# Nanobody variants against a Rieske domain-containing protein

The target was a Rieske domain-containing protein from Hyphomicrobiales, and the binder was a 124-residue nanobody. Nothing here was measured: structures and outcomes alike are computed predictions.

Target sequence: MTMIDRPWIGIGRIEDIPQLGARRIEAGYMTIGLFRTAGDEVFAIEDKCPHKGGPLSQGIVHDGCVTCPLHNMVISLTTGETQGPDEGTVRTFRTRIQDGEIQLSGEDLAAAANAVRAA

Starting nanobody: EVQLVESGGGLVQPGGSLRLSCAASGFWVSFLSVGWFRQAPGQEREFVALIRGPRGRTDYSDSAKGRFTISRDNAKNTVYLQMNSLKPEDTGVYFCAAVYYRTGVREPEEFNYWGQGTQVTVSS

The two are predicted to dock like this:
């Protein structure tokens, strides 16, 4: 196979994210929020609420979701989809944890980079 | 695919300065290890400077320390090499190179993506 496999990219340690909290990663013109649940799952989504671009990383993490601090829009951390009557989606990035290191899918990062360039 | 385009090379007198740019596309520079290498005629490519990972840690060759500064503008997806106090020995083609972020990368063989190069000539 001649395709260059995009690796999982280490970006930090799980202990750097408070439980039920978040950390931000600045990826140029895009910011990624890393969210840690009470069960120590970590999810990565674009740190931009669909409604008015509010920083989801400043919201309340609960039940596998985050509630945006500006208008209380609820976003699933797994799917990036708004819950309830609101419309919108947030870009997600697959994550995994290897020996305490948080890794993001290089493929998902590449897809996001290409999408923004095309705009 | 990661693509890299260098610019900013040119002719400069000894003691002068140049700023090289490496515009990246296809991936985020904050998730890459990005380096500058140079090649004089008849010589192999040599490491100049490196900036890597989300934290932007830097590394320099002995010949670059104190004169060159590598930096990065994540919003423009661009890496820069500020070259000061240029000497004739700095003459060569300067290449921007990248690989998906990992530590310990410094040798040219470890980089997967290369620009076409920009000529820097230091001459009176």

The site was a largely hydrophobic surface formed by target strands (I9, I11, I25, A27, I32), a helix (L109 to A113) and neighbouring loops. Numbering is sequential along each chain and follows no antibody scheme. Each candidate was made from the running best, initially the starting nanobody, and compared with it. Mutations always refer to the binder.

## 1. S30R/F31V

The candidate was S30R/F31V. Predicted outcome: a large loss of affinity.

In CDR1, S30 had grazed target E26, A27 and G28, while F31 lay against target I9, I11, I25, A27, I32 and L109. The variant could not be placed reliably. Valine was probably too small to fill that hydrophobic patch, although the bulky arginine may also have interfered.

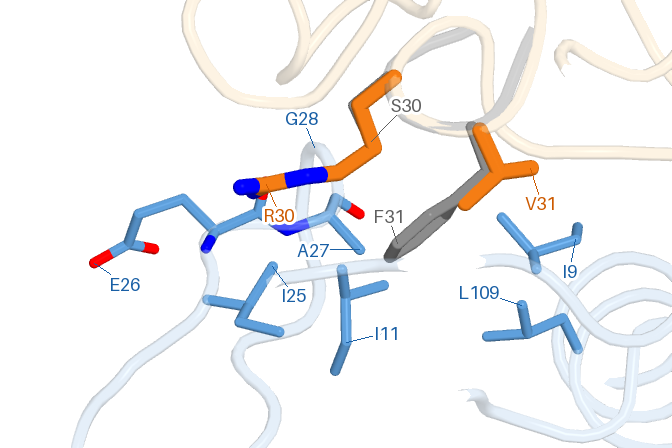
S30R/F31V laid onto the earlier pose near target I9, I25 and A27, with old side chains gray, new ones orange and target residues blue. Here and below, any dashes link polar atoms that lie close in one sampled model; the description keeps to bonds found in a majority of the models.

## 2. F31T/Y100R

With F31T/Y100R, predicted binding worsened sharply.

Threonine put a small, polar group where binder F31 had covered aliphatic side chains. In CDR3, Y100 had rested on target R6 and P7, so arginine there may have met charge repulsion. No dependable pose emerged, and either mutation could have been responsible.

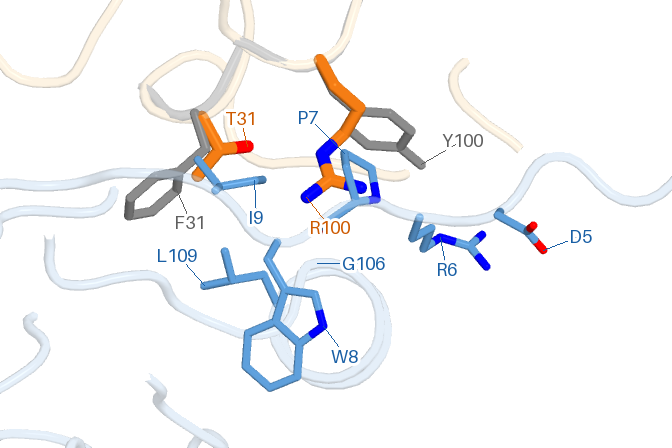
F31T/Y100R overlaid on the earlier pose, with target R6, P7, I9 and L109.

## 3. G26T/W28M

Modelled binding after G26T/W28M was far worse than that of the running best.

Binder W28, in CDR1, had contacted target A27, Y29, M30, L109, A112 and A113 and hydrogen-bonded to the L109 backbone. Flexible methionine may have replaced its flat ring poorly. Binder G26 had only skimmed the target helix, but threonine could have strained the loop. The variant's position remained uncertain.

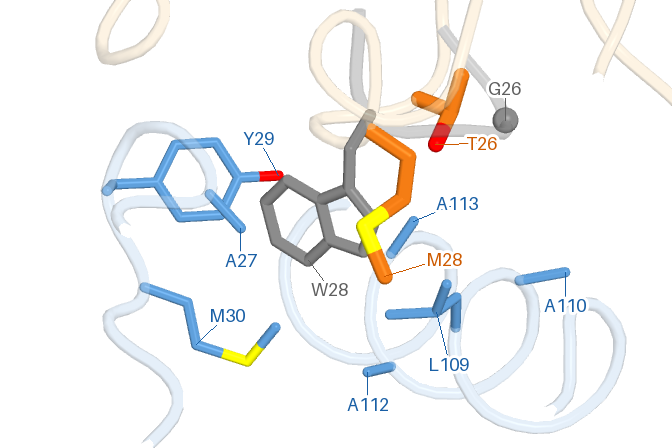
G26T/W28M laid onto the earlier pose beside target Y29, M30, L109 and A110.

## 4. F31Y/P54G

Under F31Y/P54G, computed affinity went down steeply.

Tyrosine added a hydroxyl at binder position 31, which would probably be costly to bury among hydrocarbons. In CDR2, glycine removed the proline ring that had touched target I11 and may have loosened the loop. With no reliable pose, both explanations remained tentative.

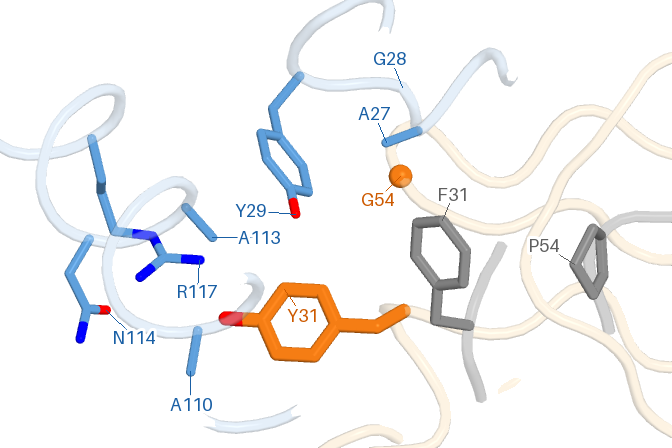
F31Y/P54G with target A27, Y29, A110 and A113.

## 5. Y100W/Y113K

The binder with Y100W/Y113K was expected to bind less avidly than the running best.

Both tyrosines belonged to CDR3, with Y100 against target R6 and P7 and Y113 against target I4. Tryptophan kept an aromatic face but added bulk, while lysine brought charge to a nonpolar contact. Either may have fitted poorly, and the new contacts could not be established.

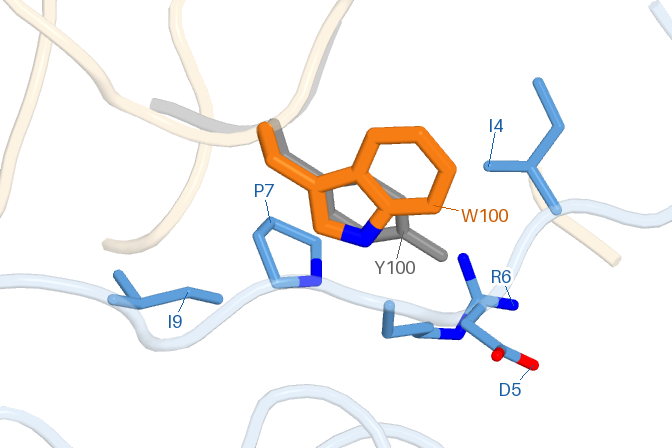
Y100W with target I4, R6, P7 and I9.

## 6. Y101S/Y113L

The candidate was Y101S/Y113L. Predicted outcome: a large loss of affinity.

In CDR3, Y101 had leaned on target I9, and Y113 on target I4. Leucine preserved hydrophobic character, whereas serine probably left I9 less covered. The variant lacked a trustworthy pose, and neither mutation was tested alone.

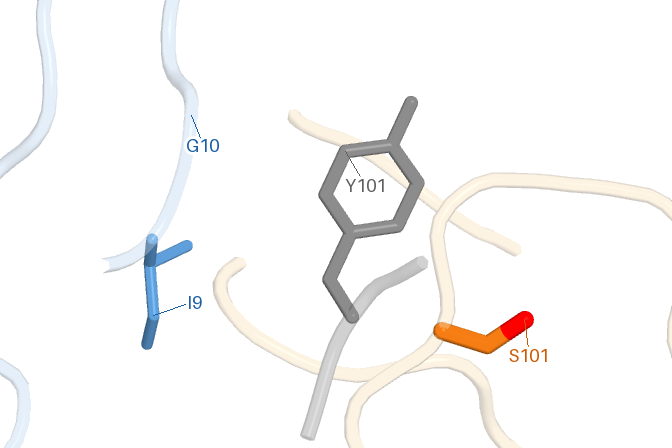
Y101S overlaid on the earlier pose near target I9 and G10.

## 7. R52E/P54V

With R52E/P54V, predicted binding improved, and this candidate became the running best.

Binder P54 had reached only target I11, while V54 reached both I11 and I25. Branched valine suits such aliphatic neighbours and may explain the gain. Binder position 52, also in CDR2, made no lasting contact before or after, though its charge reversal could have contributed indirectly.

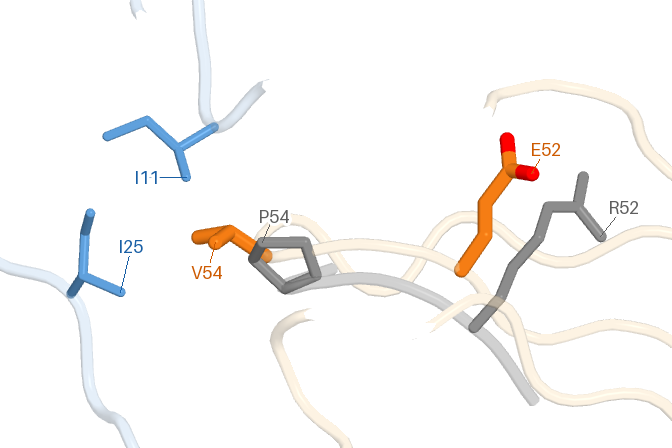
R52E/P54V with target I11 and I25.

## 8. W28E/Y100D

Modelled binding after W28E/Y100D was far worse than that of the running best.

Binder W28 had sat between the target helix and the stretch from A27 to M30, and binder Y100 had rested on target P7. No convincing pose remained. Carboxylates are costly to remove from water and probably could not replace the packing of these rings.

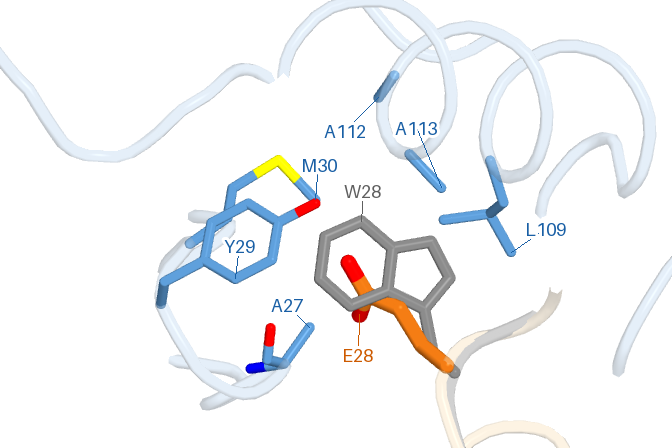
W28E laid onto the earlier pose among target A27, Y29, M30 and L109.

## 9. F31W/V54I

Under F31W/V54I, computed affinity fell substantially.

Binder F31 and V54 had shared target I11 and I25 as partners. Both replacements were hydrophobic but larger, so they may have crowded the same patch. The modelled complex was too uncertain to confirm this.

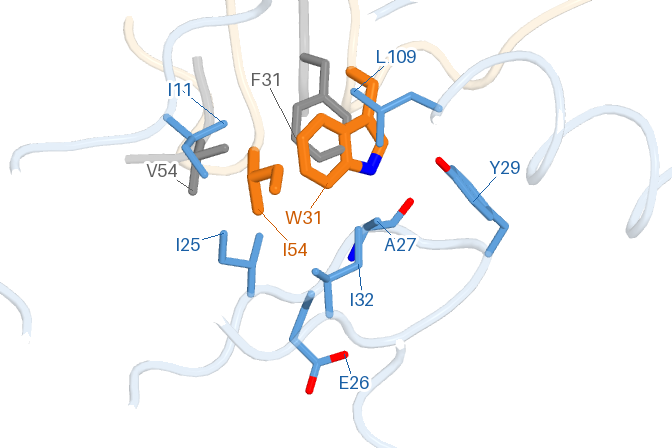
F31W/V54I with target I11, I25, I32 and L109.

## 10. F27W/W28L

The binder with F27W/W28L was expected to bind far less avidly than the running best.

In CDR1, F27 had fitted against target I9, L109 and A110, with binder W28 alongside on the helix. Tryptophan may have been too large at 27, or leucine an inadequate substitute for a ring at 28. No clear binding arrangement was found.

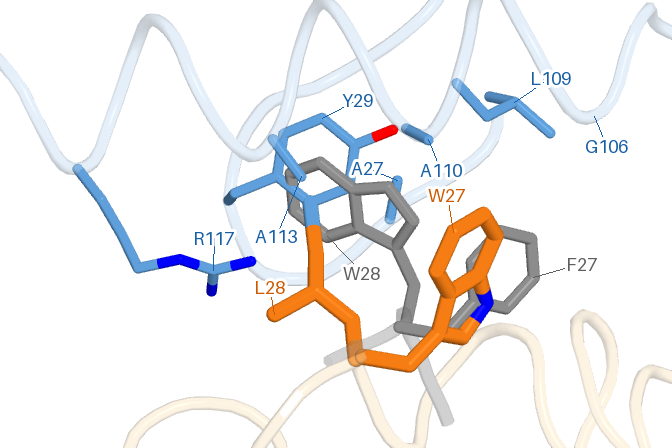
F27W/W28L with target Y29, L109, A110 and A113.

## 11. S30T/R55E

The candidate was S30T/R55E. Predicted outcome: a gain of affinity. Both mutations were carried forward.

In CDR2, R55 had lacked a steady partner, whereas E55 formed a salt bridge with target R23. Binder T30 brushed target E26 and A27 as serine had, and now also I25 and G28. The charge pairing seemed the likelier cause, though it was not isolated.

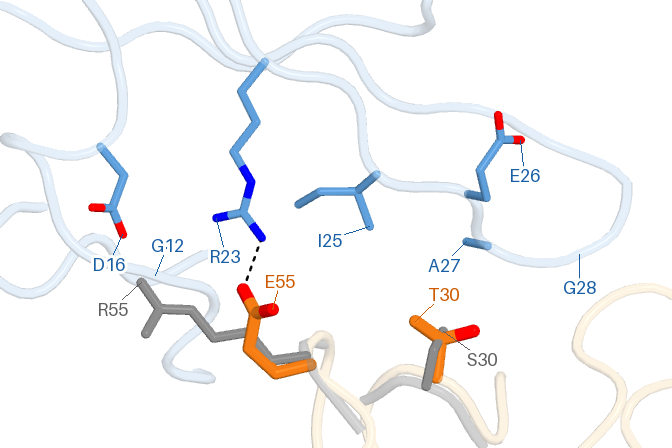
S30T/R55E with target D16, R23, I25 and E26.

## 12. F27M/T30Q

With F27M/T30Q, predicted binding held about level, and the running best was retained.

Binder M27 kept contact with target L109 and A110 but lost I9. Binder Q30 went beyond threonine's light touch, packing against target A27 and hydrogen-bonding to the E26 backbone, while framework N74 lost its own bond to that backbone. Binder W28 switched its backbone partner from target L109 to A27. These gains and losses may have cancelled.

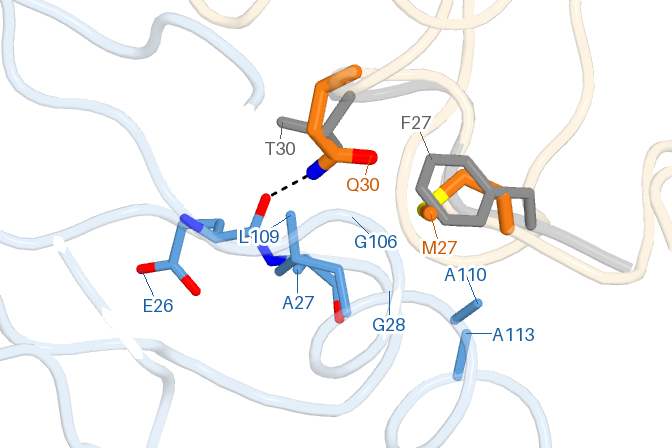
F27M/T30Q with target E26, A27, L109 and A110.

## 13. F31V/R102N

Modelled binding after F31V/R102N was far worse than that of the running best.

R102, in CDR3, had made no persistent contact, whereas binder F31 had spanned target I9, I11, I25, A27 and L109. As in candidate 1, which shared F31V, no reliable pose resulted. This pointed to the missing ring without excluding a role for R102N.

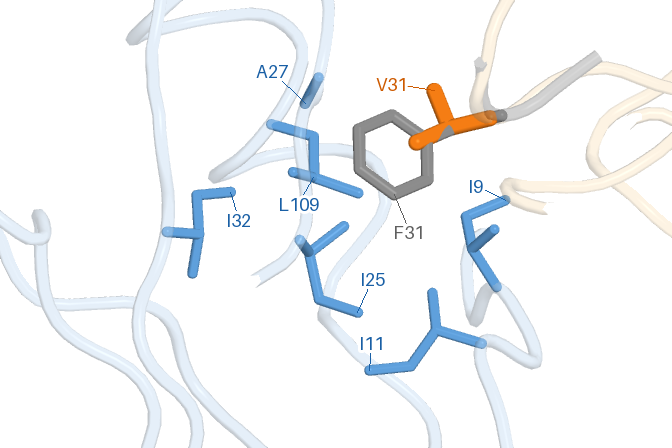
F31V with target I9, I11, I25 and L109.

## 14. R102L/E109I

Under R102L/E109I, computed affinity went down sharply.

Neither original CDR3 residue had engaged the target steadily, and nor did binder I109. Binder L102 only grazed target W8, G10, E101 and Q103, while its neighbour Y101 lost contact with target I9. R102 may therefore have helped to position the loop.

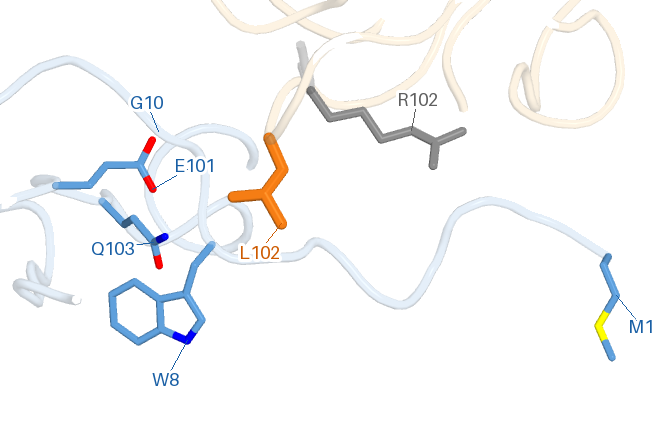
R102L with target W8, G10, E101 and Q103.

## 15. W28F/E109I

The binder with W28F/E109I was expected to bind more avidly than the running best, and replaced it.

Binder F28 kept target A27, M30, A112 and A113, added G28 and Y29, and gave up both packing and hydrogen bonding with target L109. New hydrogen bonds joined the binder G26 backbone to target N114 and binder T30 to the target E26 backbone. Binder N74 traded its bond to E26 for packing.

The smaller ring may have let CDR1 settle closer. Binder position 109 still had no steady contact, although a contribution from E109I could not be excluded. Its presence here suggested that R102L had caused the loss in candidate 14.

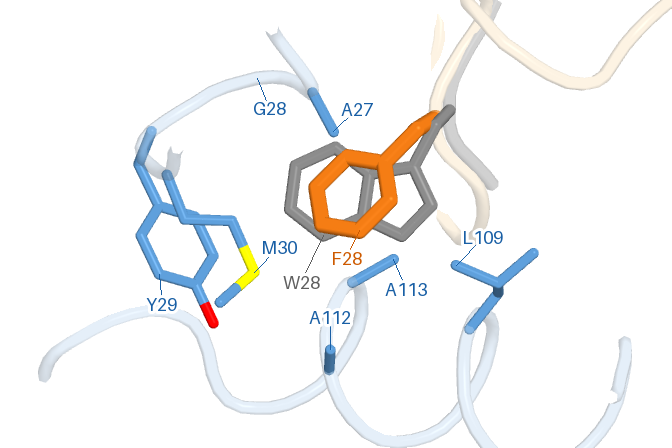
W28F with target A27, G28, Y29, M30 and A113.

## 16. F27Y/Y100R

The candidate was F27Y/Y100R. Predicted outcome: a large loss of affinity.

Binder F27 had nestled against target I9, G106, L109 and A110, where a hydroxyl might be hard to bury. Binder Y100 had covered target R6, P7 and I9 and hydrogen-bonded to R6, which arginine could instead repel. The variant had no dependable pose to distinguish these possibilities.

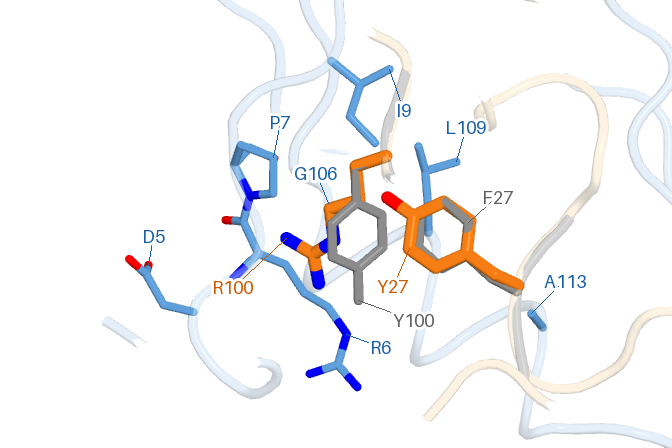
F27Y/Y100R overlaid on the earlier pose near target R6, P7, I9 and L109.

## The overall best design

Candidate 15 was the overall best, with far better predicted binding than the start. It carried W28F/S30T/R52E/P54V/R55E/E109I.

Final sequence: EVQLVESGGGLVQPGGSLRLSCAASGFFVTFLSVGWFRQAPGQEREFVALIEGVEGRTDYSDSAKGRFTISRDNAKNTVYLQMNSLKPEDTGVYFCAAVYYRTGVREPIEFNYWGQGTQVTVSS

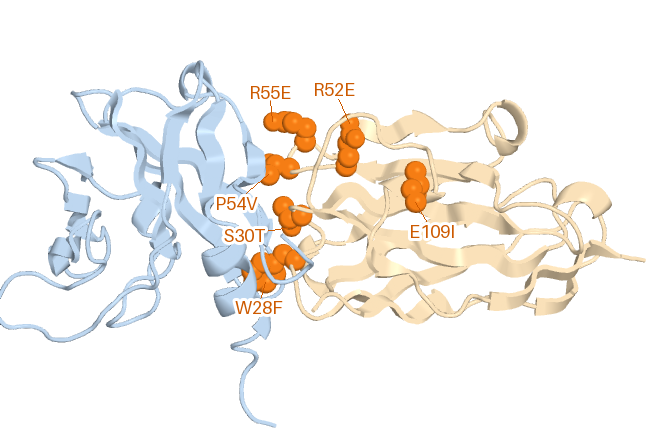
The whole final complex, with the target pale blue, the binder pale orange and side chains that differ from the start as orange spheres.

## What this target wants from a binder

The predictions favored a hydrophobic CDR1, with phenylalanines at 27, 28 and 31 covering the target's strands and helix. Every candidate that replaced F31 fared far worse, though each carried a second mutation. Position 28 appeared to need an aromatic ring, while 27 accepted methionine alongside T30Q.

Around this core, the models favored a compact hydrophobe at binder 54 against target I11 and I25, an acid at binder 55 facing target R23 despite nearby D16, and a hydrogen-bond donor at binder 30 for the target E26 backbone. Binder tyrosines at 100 and 101 covered target R6, P7, I9 and G10, possibly supported by binder R102.

The predictions argued against shrinking, enlarging or adding polarity to binder F31, placing charges at 28 or 100, removing the CDR3 tyrosines, and assuming that a loop residue without contacts is free to change.